Mutating a minibinder against a winged helix-turn-helix regulator

The target is a winged helix-turn-helix transcriptional regulator from Microbacteriaceae.

Target sequence: MAARSYGQYCGVTTAVELIGERWALLIVRDLLVGPRRFTDLKQGLPRIPTNILSTRLKELQEGGVVRRVPLLNCGLVYELTPYGRSFEPIMLALGRWGDPEEGDVVTPDSLTMALRTAFQADAATDAEYELHVGDVALRASVRDGELQVAQLAPPAPPVGGRLPEGEPDAVIAAGPGIRRLIS

Starting binder: GVEINFSFLNLSEEEKKKEYYKSIKKIPKIISSGIMAKLKGEIKIIIKNGIPSVKSDDPSQIELLKQLLELLR

In silico complex, binder last:
Amino acid sequence: MAARSYGQYCGVTTAVELIGERWALLIVRDLLVGPRRFTDLKQGLPRIPTNILSTRLKELQEGGVVRRVPLLNCGLVYELTPYGRSFEPIMLALGRWGDPEEGDVVTPDSLTMALRTAFQADAATDAEYELHVGDVALRASVRDGELQVAQLAPPAPPVGGRLPEGEPDAVIAAGPGIRRLIS
Amino acid sequence: GVEINFSFLNLSEEEKKKEYYKSIKKIPKIISSGIMAKLKGEIKIIIKNGIPSVKSDDPSQIELLKQLLELLR
């Protein structure tokens, strides 16, 4: 981690020096969903310049938040350390505070974190959901008050990057008759 | 089967985008509520051109489907 630039003895300033650079919080947000290759992170944050992503990952590694590890059949991935994962409750609170009104881009990781942010365990009923939002496909499982979200295999985009004409913008399916949710 | 939706006509492209994100923002609350899990059979919420609709293969549930659709307003 770079030297403390604010010169204050305070937990908040220490946190800002660790994760306060542009993009750092969003990288941690996406890694809270799961381990990611560099190219996966770039795809989930398409506006981040490649050199900035590299710099931020190096800084997060030096700060003990992220580590680079081999994953079977995936090569090297980035994942949160246990210290980095302990940031999750703060990330969810930040999501609740930010409370988005609009956004142009929905990614699998951003939608997953939006679901985790808004999920209320004490009201929840066990169920399986299949969500299709734009080109993002997720399975959301509620079991014993816990939400689990997994990305379904990403569909291959059509040539030219457009979804098929006439398809709905989003579909949310639930119920005992949903074969993909039950099988 | 039964499908119900809001009758919103002549939306501009900006209005369609606004209604779409309004509906997307409701998804986490709908999941937390468990209302779709209480319905029989397959239930689908479909958003097209910013307009949400609710589909069911069981027309006997229409009052619950209306409640679900109201959560998307």

All structures and binding outcomes here are computed predictions, and none has been tested experimentally.

1. Gain, loss or no change from K17N, Y20N, P28V and G41N? Prediction: Loss. In the binder's first helix, N20 gives up the tyrosine's packing against target D169, while V28 meets target L115 and A118 as proline did. Neither 17 nor 41 makes a firm contact. The binder shifts, and its I43 loses a backbone hydrogen bond to target A174. Removing the aromatic ring may contribute, but no mutation is tested alone. The starting binder remains the parent sequence.

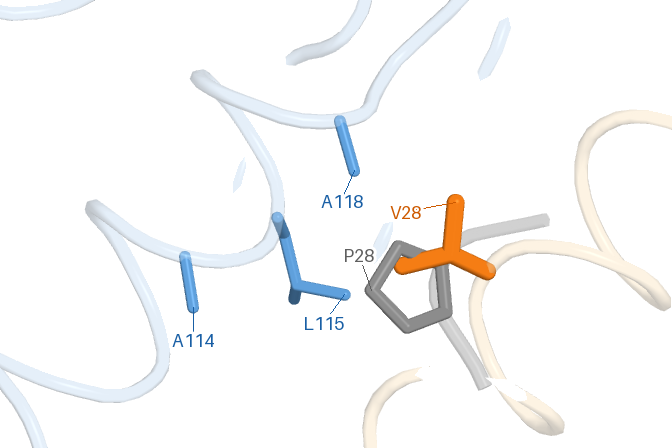
P28V beside target A114, L115 and A118, with the old side chain gray, the new one orange and target residues blue. Throughout, dashed lines are the polar contacts of just the one model drawn; the description keeps to bonds found in a majority of the models.

2. Do Y21F and E42K undermine what the parent sequence offers the target? Prediction: No, they build on it. Binder F21, in the first helix, still rests on target E102 and G103, though it loses contact with D104. In a binder loop, K42 forms a salt bridge with target E167, where glutamate made only glancing contacts. A positive charge plausibly suits this acidic stretch. The binder also repositions, bringing its Y20 onto target G175 and P176. Both mutations carry forward.

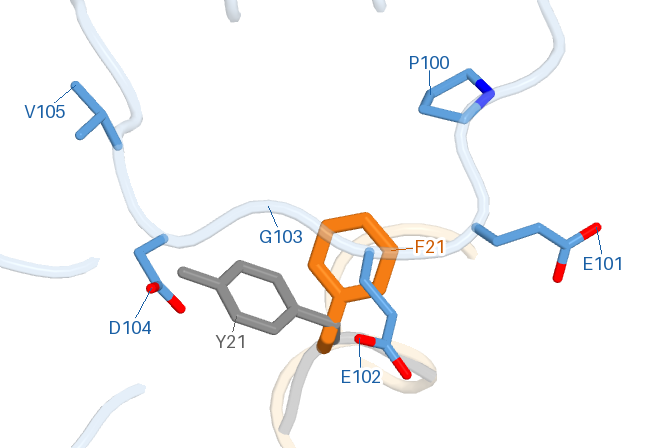
Y21F beside target residues P100 through V105.

3. Would F6E tighten or loosen the grip on the target? Prediction: Tighten it. Neither side chain at this binder loop position holds a target contact. Elsewhere, binder Y20 picks up target V106 and V133, and binder F21 also reaches V106. The effect appears indirect, and the contacts don't reveal its cause. F6E joins the parent sequence.

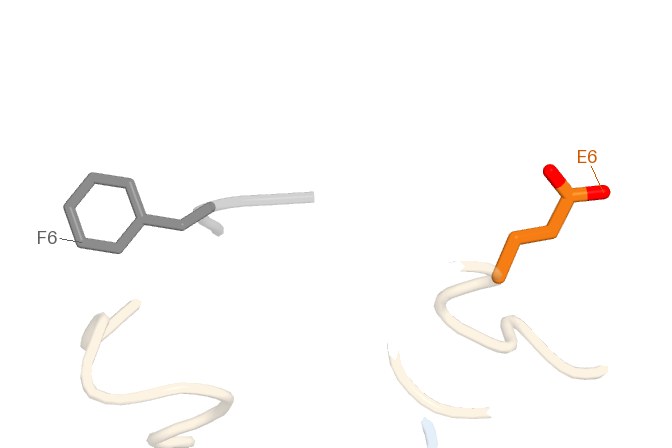
F6E, with the old binder laid onto the new pose and no target residue close enough to draw.

4. What happens to binding with S7P, F8E, I31L and N49D? Prediction: It likely goes up. In the first helix, binder L31 keeps target F119 and Y129 but lets go of L131. The other three mutations sit in loops and at most graze the target. Binder I30 now packs against target I172, and binder I47 gains a backbone hydrogen bond to target G175. Leucine's different branching may let the helix and neighboring strand settle better, though the credit is shared. All four are kept.

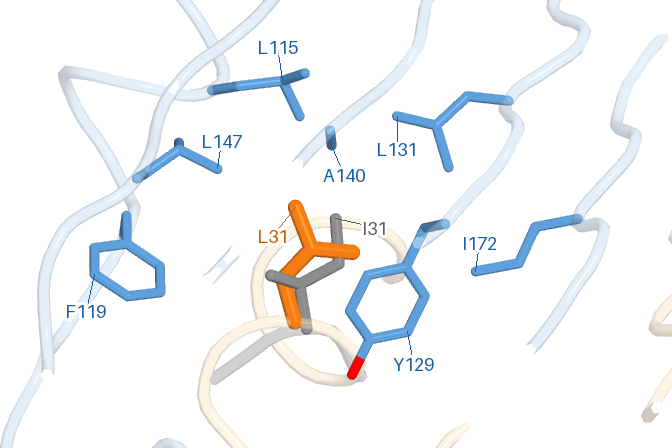
I31L among target L115, F119, Y129, L131, A140, L147 and I172.

5. How would N5G, Q61D and Q67E change the binder's engagement with the target? Prediction: They strengthen it. Position 5 lies in the binder's first strand and the others in its third helix, all without lasting target contacts before or after. Binder K42 gains a salt bridge to target D169, which may help, but how these mutations encourage it is unclear. All three enter the parent sequence.

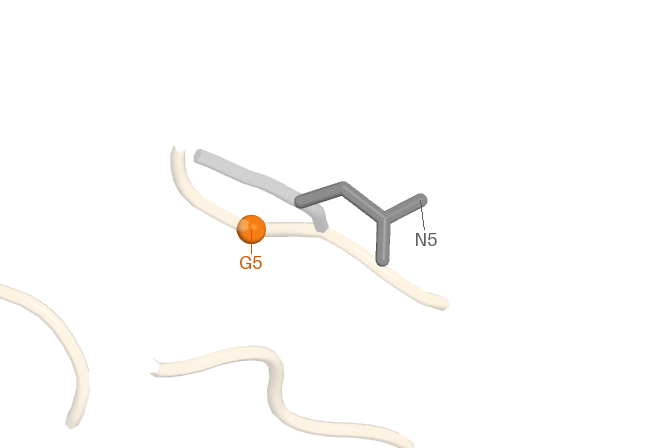
N5G, with no target residue close enough to draw.

6. Do E3N, K18L, I24S and I27Q improve binding? Prediction: No, they make it far worse. No reliable binding arrangement emerges. In the parent sequence, binder I24 packs against target V133 and binder I27 against target L115 and L131, while positions 3 and 18 contribute little contact. Turning two hydrophobic residues of the first helix polar is the likeliest cause. The set is dropped.

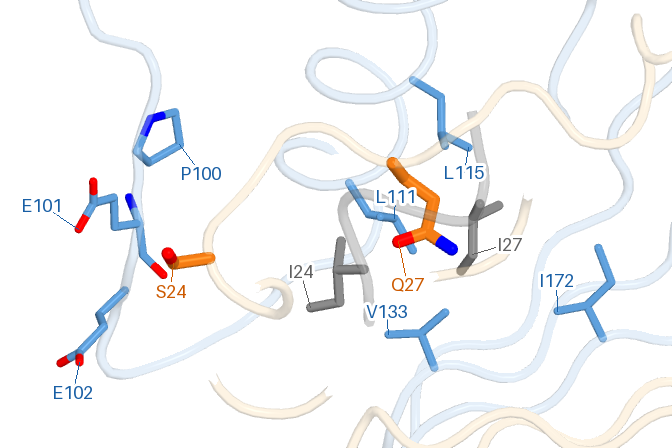
I27Q and I24S laid onto the earlier design's pose, near target P100, E101, E102, L111, L115, V133 and I172.

7. Gain, loss or no change from L9K and I62L? Prediction: Essentially no change. Position 9 is in a binder loop and 62 in the third helix, and neither engages the target in either form. The parent sequence stays.

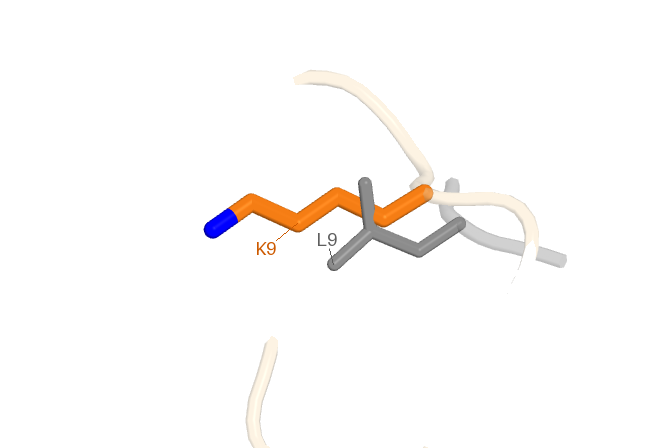
L9K, with no target residue near enough to show.

8. Does L9K alone undermine the parent sequence's hold on the target? Prediction: No, it keeps pace. Like leucine, lysine finds no stable partner on the target, so this loop position seems to tolerate a charge. It is not adopted.

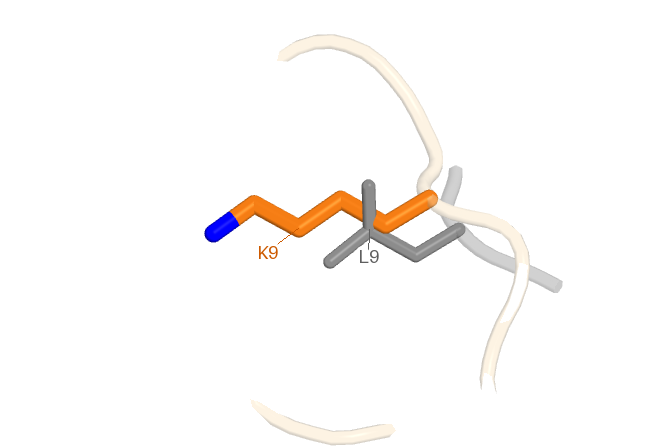
L9K on its own, with no target residue within drawing range.

9. Would E8K, L31I and D49N tighten or loosen the grip? Prediction: Loosen it. Binder I31 regains target L131, but binder I27 loses target L115 and binder K44 loses target L181. Loop positions 8 and 49 remain unengaged. This fits trial 4 in suggesting that leucine suits position 31 better, although both comparisons also change the loop charges. The parent sequence is retained.

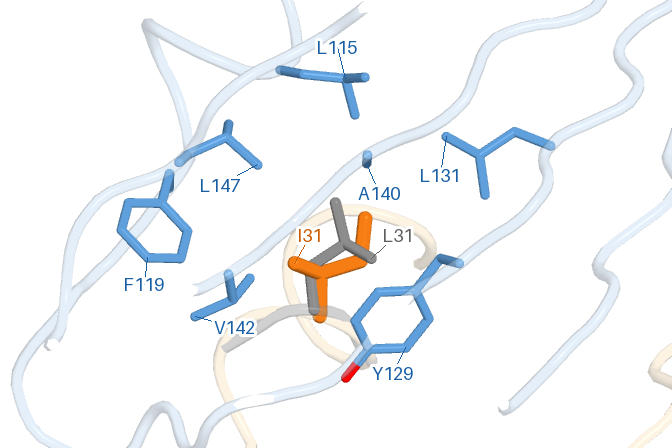
L31I among target L115, F119, Y129, L131, A140, V142 and L147.

10. What happens to binding with K42N, I47L, D49R and K55I? Prediction: It likely goes down. Binder N42 cannot form the salt bridge to target D169. In the second strand, binder L47 keeps target A173 and A174 but loses the backbone bond to G175. In the third strand, binder I55 gives up the hydrogen bond to target S183, and R49 finds no partner. These losses apparently outweigh new backbone bonds from binder I30 and S33. None is kept.

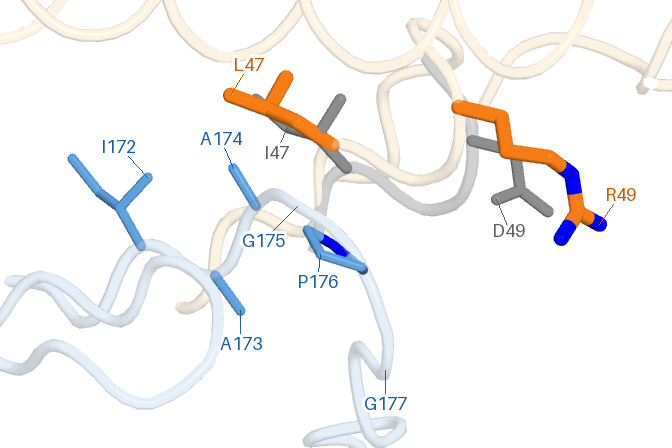
I47L and D49R beside target residues I172 through G177.

11. How would I62L alone change engagement with the target? Prediction: It leaves engagement about the same. This conservative swap in the binder's third helix neither makes nor breaks a target contact. The parent sequence keeps I62.

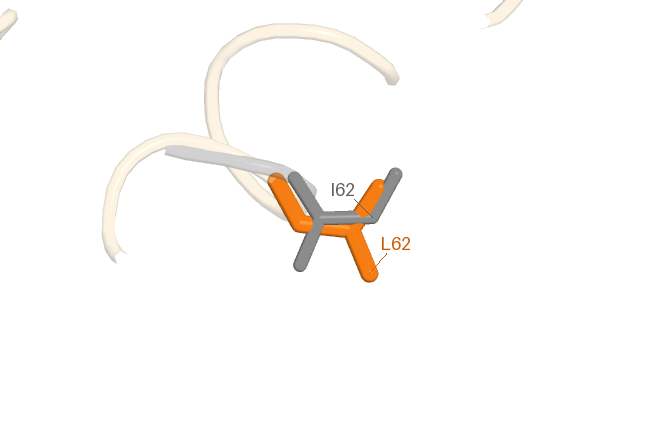
I62L, with no target residue close enough to draw.

12. Do L31E, G34N, K42E and I43L improve binding? Prediction: No, they make it much worse. The complex cannot be modelled with confidence. Glutamates would put negative charge where binder L31 met target F119 and Y129, and where binder K42 paired with target D169. Both look unfavorable. Binder G34 and I43, which made backbone bonds to the target, change too, so the blame cannot be divided. All four are discarded.

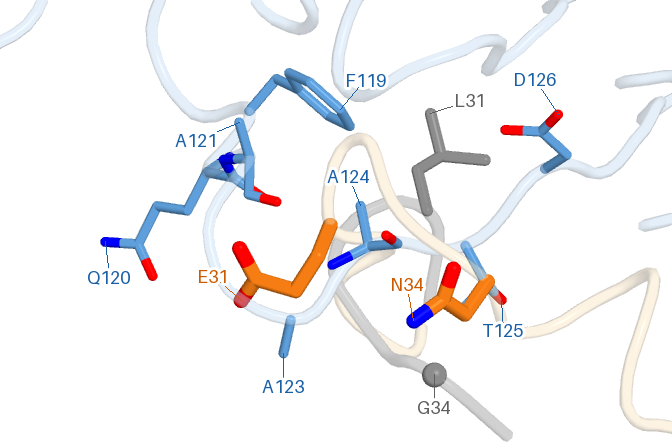
L31E and G34N laid onto the earlier design's pose, near target F119, Q120, A121 and A123 through D126.

13. Gain, loss or no change from K48Y? Prediction: No real change. In the binder's second strand, lysine lay against target I178, and tyrosine lies against G177 instead. Binder K44 also slips off target L181, with no apparent net cost. The parent sequence keeps K48.

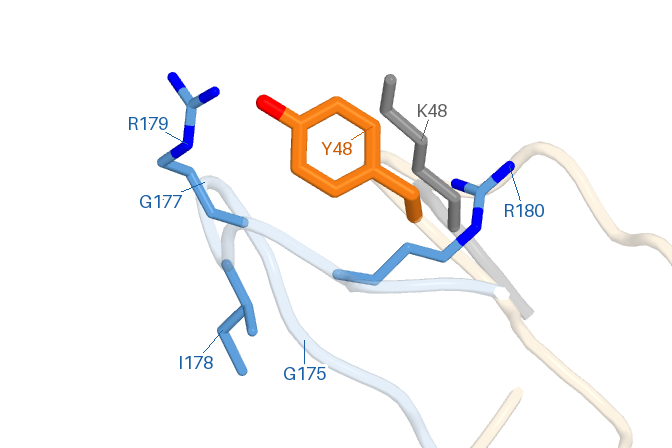
K48Y beside target G175, G177, I178, R179 and R180.

14. Do F21V, K42R, I43S and I45V undermine the parent sequence's hold? Prediction: Yes, severely. Binder V21 trades target G103 for E101, and R42 loses the salt bridge to target D169 despite keeping its charge. Binder S43 loses its backbone bonds to target D169 and V171, while V45 loses target I172 and A173. The binder shifts, and its I47 now bonds to target V171, suggesting that the strand pairing has slid along. The mutations are dropped.

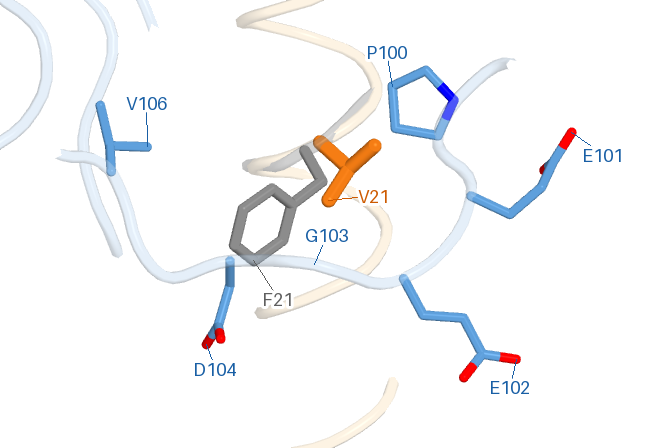
F21V near target P100 through D104 and V106.

15. Would K44A tighten or loosen the grip? Prediction: Loosen it. From the binder's second strand, K44 packs against target L181 and hydrogen bonds to the backbone of I182. Alanine is too short for either, and only brushes target I172 and A173. Binder K17 also loses its salt bridge to target D104. This single mutation suggests that lysine's reach and polar tip are useful here. K44 stays.

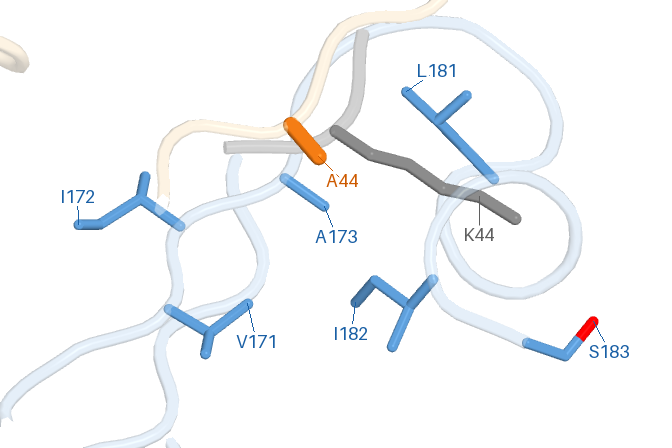
K44A near target V171, I172, A173, L181, I182 and S183.

16. What happens to binding with K17E, I43F and K48E? Prediction: It likely goes down. Binder F43 preserves the isoleucine's contacts, and E48 swaps target I178 for a salt bridge to R179. However, binder E17 loses the salt bridge to target D104, and binder K25 loses its hydrogen bond to target P100. Repulsion between E17 and this acidic target loop could explain the decline. The parent sequence is unchanged.

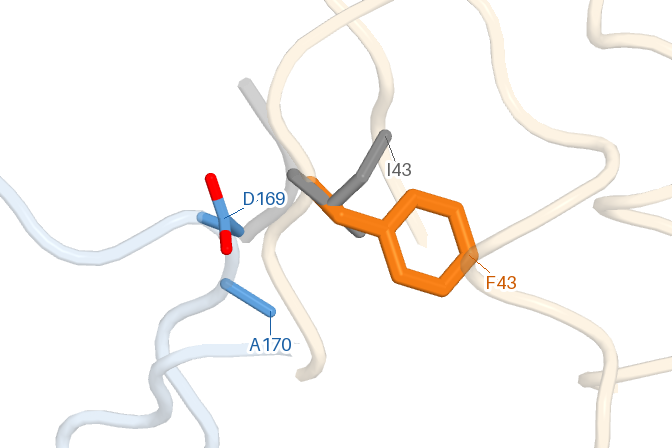
I43F beside target D169 and A170.

17. How would F21Y and S33Y change engagement with the target? Prediction: They weaken it. Binder Y21 keeps target E102 and G103 and adds a hydrogen bond to the G103 backbone. Loop position 33 only skims the target either way, and binder I27 loses target L115. The extra bond is evidently not enough, but the contacts don't show which mutation is responsible. Neither is kept.

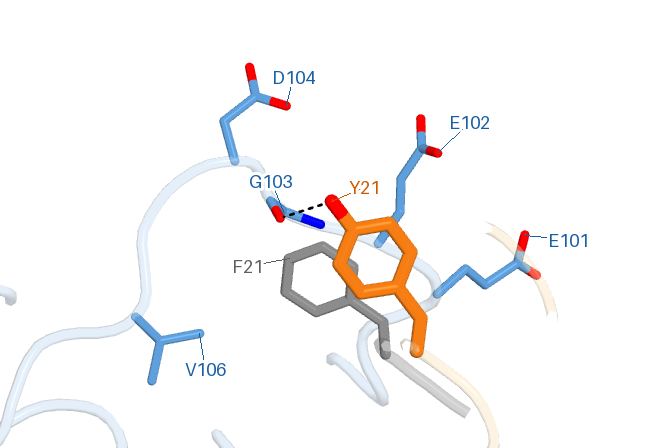
F21Y near target E101 through D104 and V106.

The best design is the one from trial 5, predicted to bind far better than the start, with a confidently modelled interface. It carries N5G, F6E, S7P, F8E, Y21F, I31L, E42K, N49D, Q61D and Q67E.

Final binder: GVEIGEPELNLSEEEKKKEYFKSIKKIPKILSSGIMAKLKGKIKIIIKDGIPSVKSDDPSDIELLKELLELLR

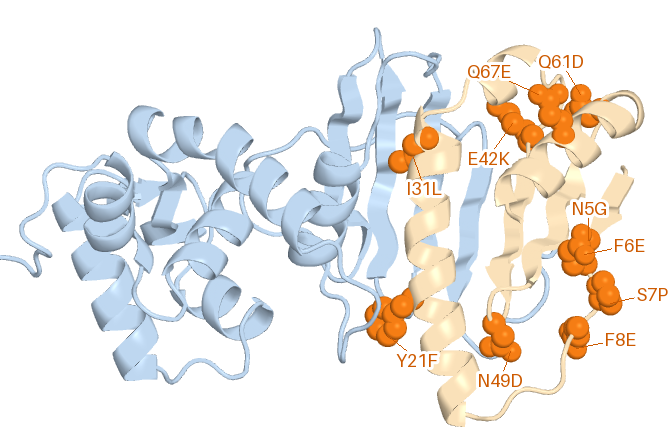
The final complex, with the target pale blue, the binder pale orange and side chains that differ from the start as orange spheres.

What does this target want? The predictions favor a hydrophobic helix face, with binder I24, I27, P28, I30 and L31 covering target L115, A118, F119, Y129, L131, V133 and I172, alongside aromatic rings at binder 20 and 21. They also favor a strand whose I43, I45 and I47 pair backbone to backbone with target D169 through G175.

Around that core, the modelled interface uses binder lysines: K17 for target D104, K25 for D99, K42 for D169 and K44 for L181 and I182. Only K44 is tested alone, so the other preferences are less certain. Binder positions 9, 48 and 62 tolerate the substitutions tried. The predictions argue against polar residues on the hydrophobic face, smaller side chains along the paired strand, and negative charges facing the target's acidic loops.